# Nanobody substitutions against Synechococcales hemagglutinin

Target, hemagglutinin from Synechococcales: MRLIFIPIHVFRETPAVTFFDASVEGSNGTDVVAHHGAAISPPDDLNGEQYYVHQHQIDHNLVLEGGRIYTLLNPQWDQPHHVIHLIRAMGALQIPIGTFHRSVSAESGSVVLNQSIRDQA

Starting nanobody (both chains numbered sequentially): QVQLQESGGGLVQAGGSLRLSCAASGSDISRGLVTWYRQAPGKQREWVATMDSNGNTYYASSVEGRFTLSRDNAKNTVYLQMNSLKPEDTAVYYCNLALSLRDYWGQGTQVTVSS

Structure prediction before any mutation:
């Protein structure tokens, strides 16, 4: 098991216009997280670094603007720990079930689209 | 600078119990994710259990109900209580502390479960 990036399909790229298809097959959830400057998601607490982890949801994070540094830990990967500077050209980063993840933006901020696939009970 | 030391391994009969310790120096063990892995000779490394900075615990299905993580912040140590041990639990057990910039590994402790 390993890191997976879902490519975007670019229809048009000019200085004035970026137009692309970001669709993720099977997605049933969508949200956007904007970092307006330096930020950490989820924030640290007094004891240490916090991580999101989902037991029933696969996320696909695509940078729409700027760049975002991801730390991923999936204990089932051959290399469990990854640090990735995600930018739009890399496509959507897949975050599988059971993957601990956090992200950090520098002062310039970033905007990330998440398209999720959630188990329905 | 950051170092992890596992201890508590040994020989035990099937059905028995052991408690492994992962003691950290150079960082608070509660600062990141603490994961136990195990590796038997000729096999791939296997996830056993993970504790996050808040103390939430997550277990591989092969050990759930038999193994329990706990943490003593004053001793800067995470414990793996292993009950109802089986011969298939025989492996070198490794502790990992994952921080945002990098992770750290201990050198491992041998657990041998005889039938």
């Amino acid at each position: 098991m390993r890191l997976i990036f879902i490519p975007i399909h670019v229809f048009r790229e000019t200085p004035a216009v970026t137009f692309f298809d970001a669709s993720v097959e099977g997605s049933n959830g969508t949200d956007v997280v904007a970092h307006h400057g330096a930020a950490i998601s989820p924030p640290d607490d007094l004891n240490g670094e916090q991580y999101y982890v989902h037991q029933h949801q696969i996320d696909h994070n695509l940078v729409l603007e700027g760049g975002r540094i991801y730390t991923l830990l999936n204990p089932q990967w051959d290399q469990p720990h990854h640090v990735i500077h995600l930018i739009r050209a890399m496509g959507a980063l897949q975050i599988p079930i059971g993957t601990f993840h956090r992200s950090v933006s520098a002062e310039s901020g970033s905007v990330v689209l998440n398209q999720s696939i959630r188990d329905q009970a | 600078q950051v170092q992890l030391q596992e201890s508590g391994g040994g020989l035990v009969q099937a059905g028995g119990s052991l408690r492994l310790s992962c003691a950290a120096s150079g960082s608070d063990i509660s600062r990141g994710l603490v994961t136990w892995y195990r590796q038997a000779p000729g096999k791939q490394r296997e996830w056993v259990a993970t504790m996050d900075s808040n103390g939430n615990t997550y277990y591989a299905s092969s050990v759930e109900g038999r193994f329990t993580l706990s943490r003593d912040n004053a001793k800067n140590t995470v414990y793996l209580q292993m009950n109802s041990l089986k011969p298939e639990d025989t492996a070198v057990y490794y502790c990992n502390l994952a921080l945002s910039l990098r992770d750290y590994w201990g050198q491992g402790t041998q657990v041998t479960v005889s039938s």

All structures and binding changes here are computed from each variant's modelled interface, not measured.

## R31I, Y58G and S100R

Binder R31 in CDR1 formed a backbone-to-backbone hydrogen bond with target E49, and Y58 in CDR2 lay against target V53 and F100. S100 in CDR3 hydrogen-bonded to target E49, T71 and R102.

The calculation strongly disfavored this mutant and gave no reliable complex. Glycine removed an aromatic contact, while arginine may have been crowded or repelled by target R102.

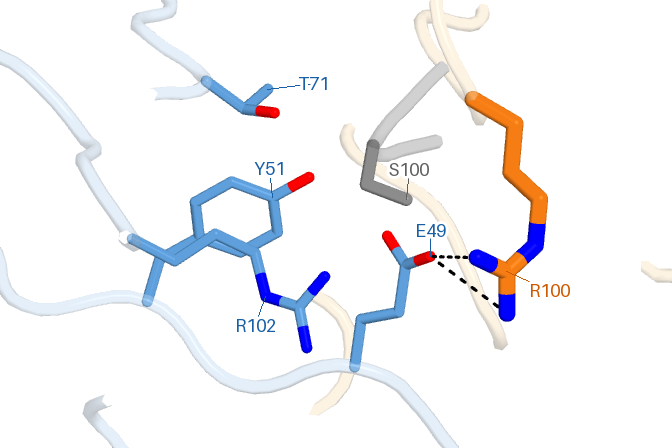
S100R near target E49, Y51, T71 and R102, with the old side chain gray, the new one orange and target residues blue. Throughout, dashed lines are the polar contacts of just the one model drawn; a bond that most other predictions lack is treated as absent in the text.

## T35S, Y58T and R102M

Binder T35 grazed target L73 and P75, Y58 covered target V53 and F100, and the binder's R102 brushed target H81.

Binding was predicted to be much weaker, and the nanobody's placement was uncertain. Losing the Y58 ring again was a plausible cause, though it was never tested alone.

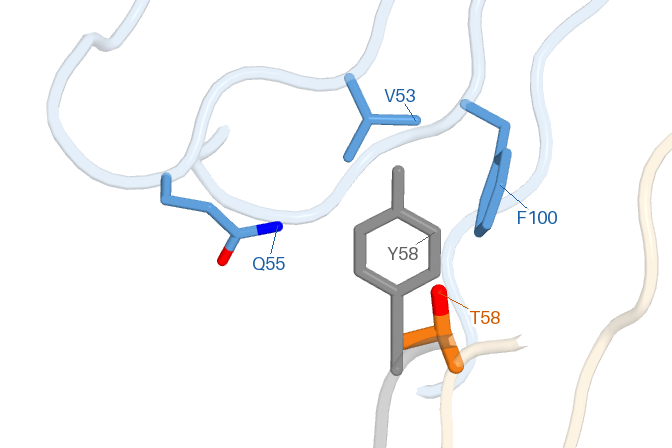
Y58T beside target V53, Q55 and F100.

## L33M and D103R

Binder L33 in CDR1 nestled among target Y51, L73 and F100, while D103 in CDR3 rested against target H81.

This pair came out far behind in the prediction, without a dependable pose. Flexible methionine may have fitted the hydrophobic patch less well, or the charge reversal beside H81 may have hurt.

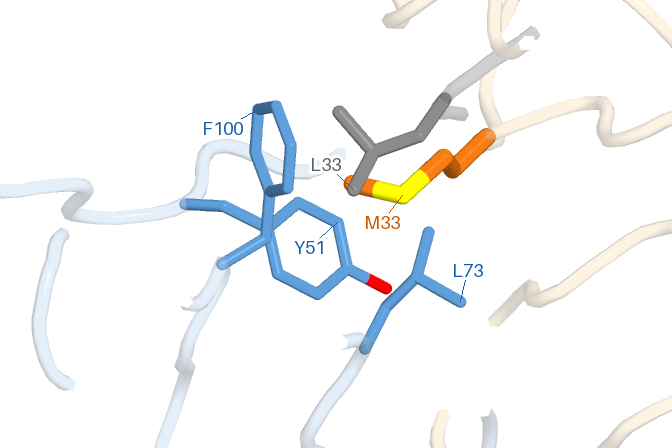
L33M among target Y51, L73 and F100.

## S30F, T50L and A98G

Binder S30 just reached target N47, T50 lay against target F100, and A98 contacted target L73.

Predicted binding was essentially unchanged, so the starting sequence remained the best design so far. F30 leaned on N47 and L50 reached target P75 as well as F100, but G98 made only glancing contacts. Binder S53 gained a hydrogen bond to target Q50, and Y58 lost touch with target V53. Gains and losses may have cancelled.

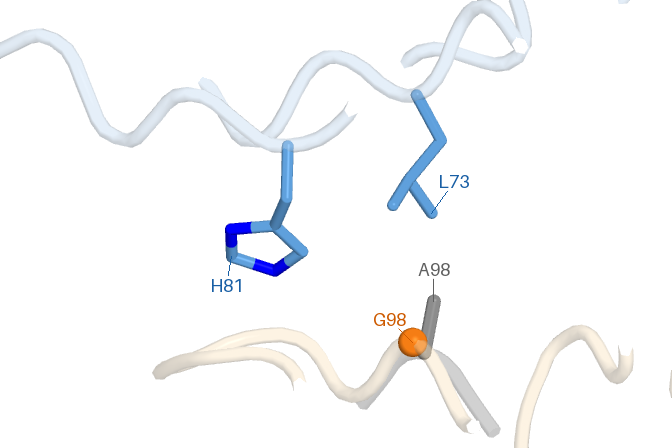
A98G next to target L73 and H81.

## L33F, L99R and L101I

Binder L33 occupied the target's Y51/L73/F100 patch. In CDR3, the L99 backbone hydrogen-bonded to target H81, and L101 skimmed target H81 and V83.

The substitutions were predicted to impair binding severely, and no trustworthy arrangement emerged. Phenylalanine may have been the wrong shape for the patch, although the CDR3 changes could also have been responsible.

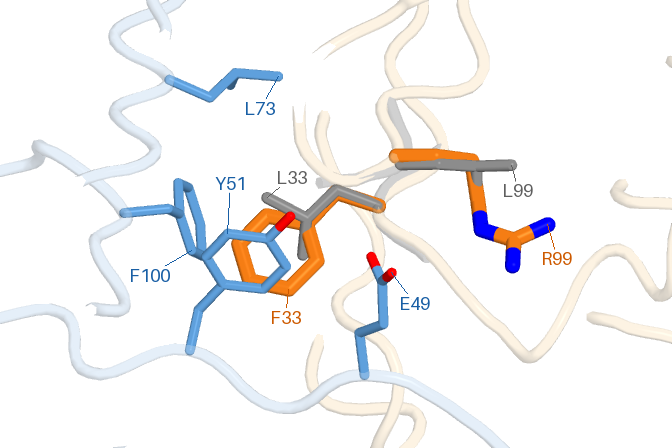
L33F and L99R, overlaid on the earlier pose, with target E49, Y51, L73 and F100.

## D28V, R31K and R102K

Binder D28 in CDR1 had no consistent target contact. R31 bonded to target E49 through the backbone, and binder R102 lightly touched target H81.

This mutant was predicted to bind more tightly and became the best design so far. The lysines kept the arginines' contacts, and V28 stayed clear of the target. Elsewhere, binder S53, L99 and L101 settled against target N47, E49 and V83, respectively. The A98 contact with target L73 faded, as did the L99 bond to H81 and the S100 side-chain bond to E49.

Removing a negative charge may have helped near an acidic target loop, but the contacts did not single out any substitution.

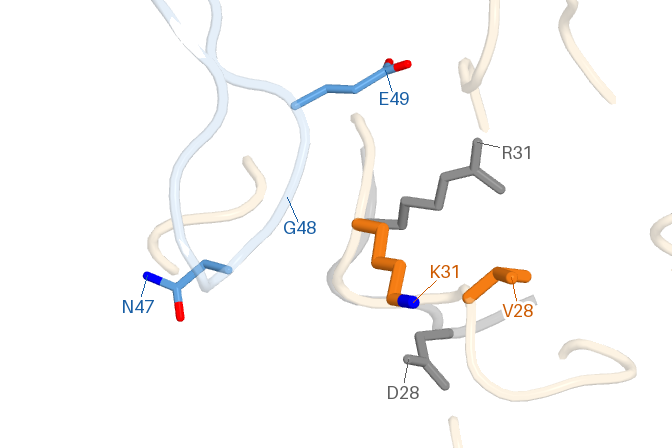
R31K and D28V with target N47, G48 and E49.

## S100T and L101F

In the updated design, binder S100 held target E49 through a backbone hydrogen bond, and L101 lay against target V83.

The prediction put this mutant far behind. Yet T100 added hydrogen bonds to target E49, T71 and R102, F101 reached target I69 as well as V83, and binder L99 regained its H81 bond. The contacts did not explain the loss: a richer-looking interface was no guarantee of a better prediction.

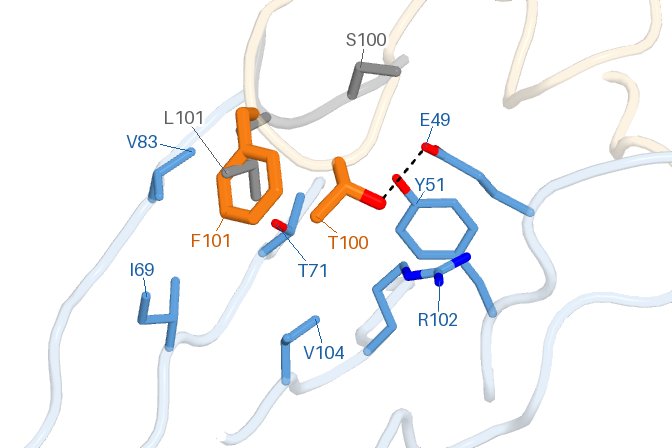
S100T and L101F near target E49, I69, T71, V83 and R102.

## L33I, S53Y and S100Y

Binder L33 sat in the hydrophobic patch. S53 in CDR2 fitted against target N47 and G48 and hydrogen-bonded to the E49 backbone, while binder S100 also bonded to E49.

Predicted binding was far weaker, with no well-defined complex. Replacing small serines with tyrosines probably crowded the target loop, and L33I may have contributed.

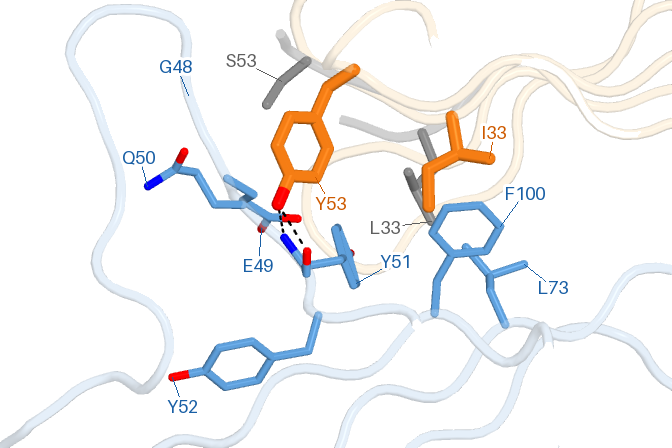
S53Y and L33I with target G48, E49, Y51, L73 and F100.

## S30P and T35P

Binder S30 and T35 made only marginal contacts, the first with target N47 and the second with target L73 and P75.

The calculation heavily disfavored the pair. P30 still grazed N47, P35 pressed against L73, and CDR3 recovered hydrogen bonds, but binder S53 and L99 lost their packing with target G48 and E49. Proline restricts the backbone and lacks an amide hydrogen, so these substitutions may have strained CDR1 and the adjoining strand.

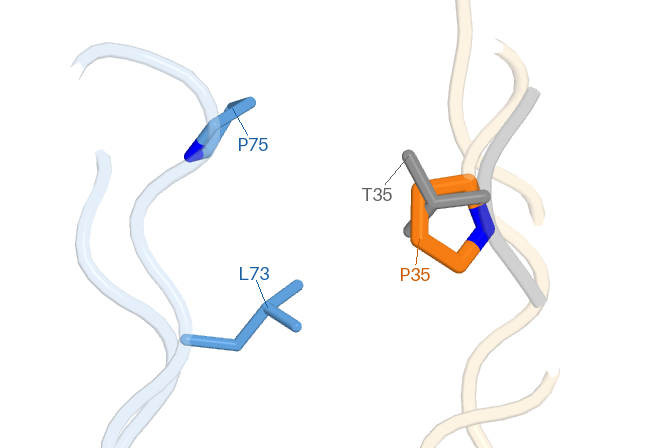
T35P beside target L73 and P75.

## L33R and K102R

Binder L33 contacted target Y51, L73 and F100, and K102 lay at the fringe of target H81.

This mutant was predicted to bind much more weakly and could not be placed reliably. Arginine at 102 had been compatible with the starting complex, making L33R the likelier cause. It would have put a charge against a nonpolar surface.

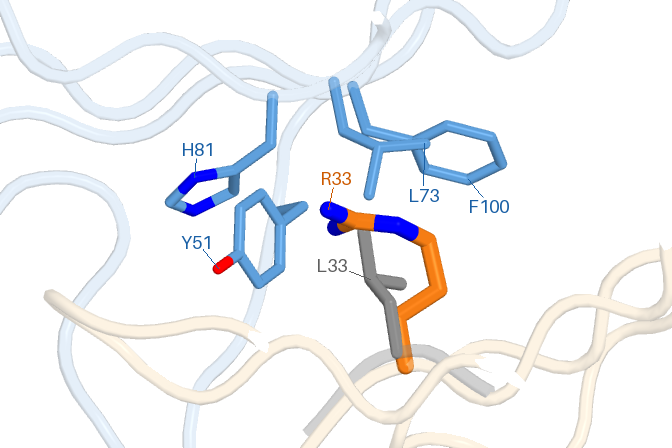
L33R, overlaid on the earlier pose, with target Y51, L73, H81 and F100.

## N54A and D103E

Binder N54 in CDR2 hydrogen-bonded to target N47 and Q50, and D103 rested against target H81.

These substitutions were predicted to improve binding and were carried forward as the best design so far. A54 gave up the hydrogen bonds and only brushed target D45 and N47. Its neighbor S53, however, gained a bond to D45 and traded packing against N47 for a backbone bond. E103 kept the H81 contact.

The smaller residue may have let S53 engage the loop better, though the longer glutamate could also have helped.

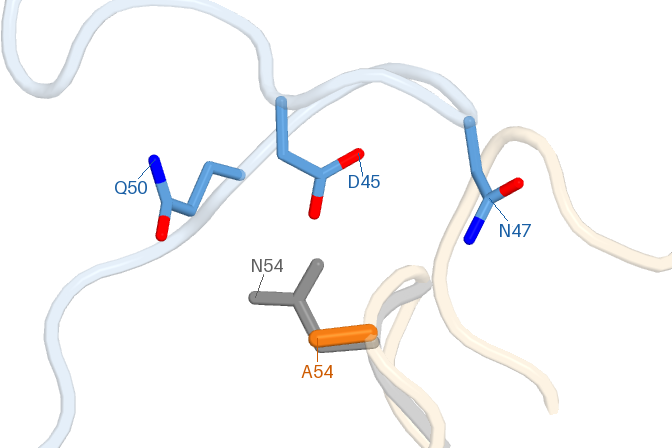
N54A near target D45, N47 and Q50.

## A98K and L99N

Binder A98 sat loosely among target E49, Y51, L73 and H81, while L99 lay against E49.

The mutant fell far behind in the prediction. The nanobody shifted, with K98 meeting target P80 and N99 making only faint contacts. New contacts formed around target P75 and Q76, but binder K31 lost its E49 bond, L33 left target Y51, and Y37 left P80. Lysine was probably too long for the space alanine had occupied.

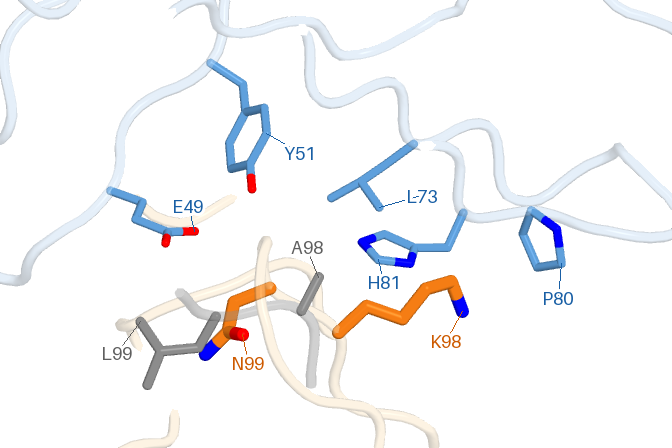
A98K and L99N with target E49, Y51, L73, P80 and H81.

## A54N, K102G and E103D

Binder A54 lightly touched target D45 and N47, while K102 grazed target H81 and E103 rested on it.

Reverting 54 and 103 while adding glycine was predicted to impair binding sharply. N54 bonded to target Q50 again and CDR3 gained hydrogen bonds, but binder S53 lost target D45 and L101 lost target V83. This was consistent with the S53–D45 bond being useful, although glycine may also have loosened CDR3.

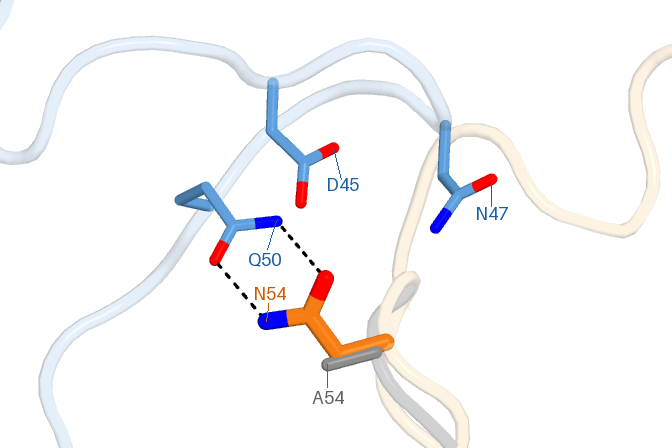
A54N beside target D45, N47 and Q50.

## S30P and S53R

Binder S30 skimmed target N47 and G48. S53 lay against G48 and hydrogen-bonded to target D45, N47 and the E49 backbone.

The calculation strongly disfavored this mutant and found no convincing pose. Although arginine could complement the acidic loop, it was probably too large for serine's niche, as tyrosine may have been. S30P, present in an earlier disfavored mutant, was also suspect.

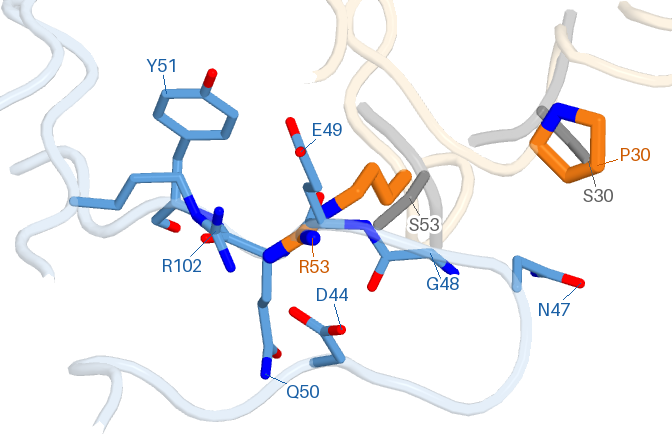
S53R and S30P, overlaid on the earlier pose, near target N47, G48, E49 and Q50.

## K31R, L33R and A54G

Binder K31 paired with the target's E49 backbone, L33 filled the hydrophobic patch, and A54 bordered target D45 and N47.

Much weaker binding was predicted, and the complex was poorly defined. R31 had made the same backbone bond in the starting design, so suspicion fell mainly on the charge at 33, with added flexibility from G54 another possibility.

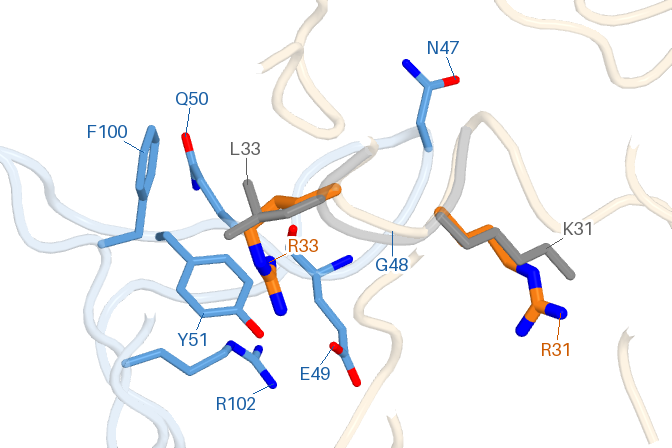
L33R and K31R, overlaid on the earlier pose, with target E49, Y51 and F100.

## L33I and S100N

Binder L33 touched target Y51, L73 and F100, and the S100 backbone bonded to target E49.

The pair came out far behind in the prediction. N100 preserved the backbone bond, but I33 no longer reached L73, and binder S53 lost its bond to target D45. Isoleucine branches closer to the backbone than leucine, which may have kept it from spanning the patch.

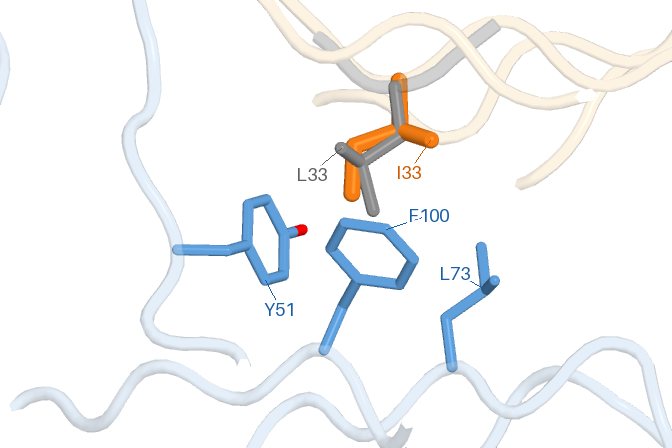
L33I among target Y51, L73 and F100.

## L99H and S100I

Both binder residues engaged target E49, L99 by packing and S100 through its backbone.

This mutant was predicted to bind far more weakly. I100 retained the backbone bond, while H99 made only slight contact with E49. Poorer packing or extra bulk at 100 may have mattered, but these small contact changes did not fully explain the drop.

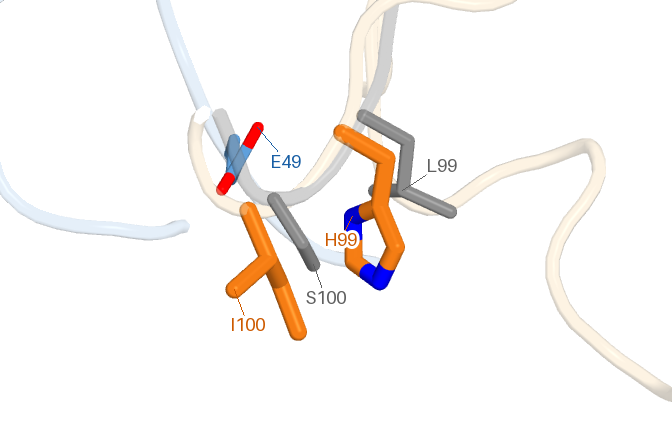
S100I and L99H next to target E49.

## K31Y and N96W

Binder K31 made its backbone bond to target E49, and N96, at the base of CDR3, just touched target L73.

The calculation heavily disfavored the mutant, leaving its position on the target unresolved. Tryptophan may have overfilled the space near L73, and tyrosine removed a positive charge beside the acidic loop.

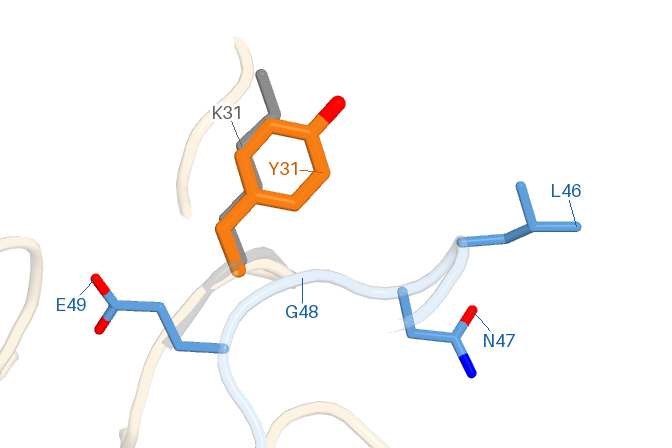
K31Y near target L46, N47, G48 and E49.

## What this target wants from a binder

The best design overall carried D28V, R31K, N54A, R102K and D103E. It came out far ahead of the start in the prediction, with a confidently modelled interface.

Final sequence: QVQLQESGGGLVQAGGSLRLSCAASGSVISKGLVTWYRQAPGKQREWVATMDSAGNTYYASSVEGRFTLSRDNAKNTVYLQMNSLKPEDTAVYYCNLALSLKEYWGQGTQVTVSS

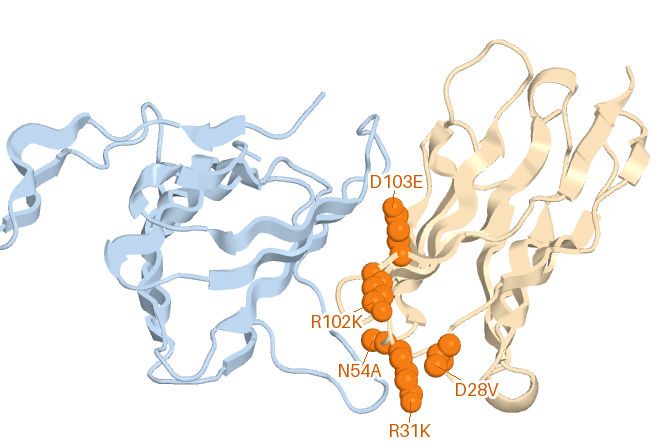
The final complex, with the target pale blue, the binder pale orange and side chains that differ from the start as orange spheres.

The predictions favored a closely fitted hydrophobic center: binder L33 across target Y51, L73 and F100, with T50 and aromatic Y58 also covering F100. Every mutant replacing L33 or Y58 was strongly disfavored, though always alongside other substitutions. Framework residues, never varied, extended the interface: Y37 and W47 met target P75, and R45 bonded to the target's D78 backbone.

At the target's acidic D45–E49 loop, the predictions favored small side chains and backbone hydrogen bonds. That meant serine at binder 53 and 100, alanine at 54, and K31 pairing its backbone with E49. In CDR3, the preferred design placed leucines at 99 and 101 against target E49 and V83, and glutamate at 103 against H81.

The calculations argued against charge at binder 33, bulk at 53, 96, 98 or 100, and prolines in CDR1. Extra hydrogen bonds alone did not reliably improve predicted binding.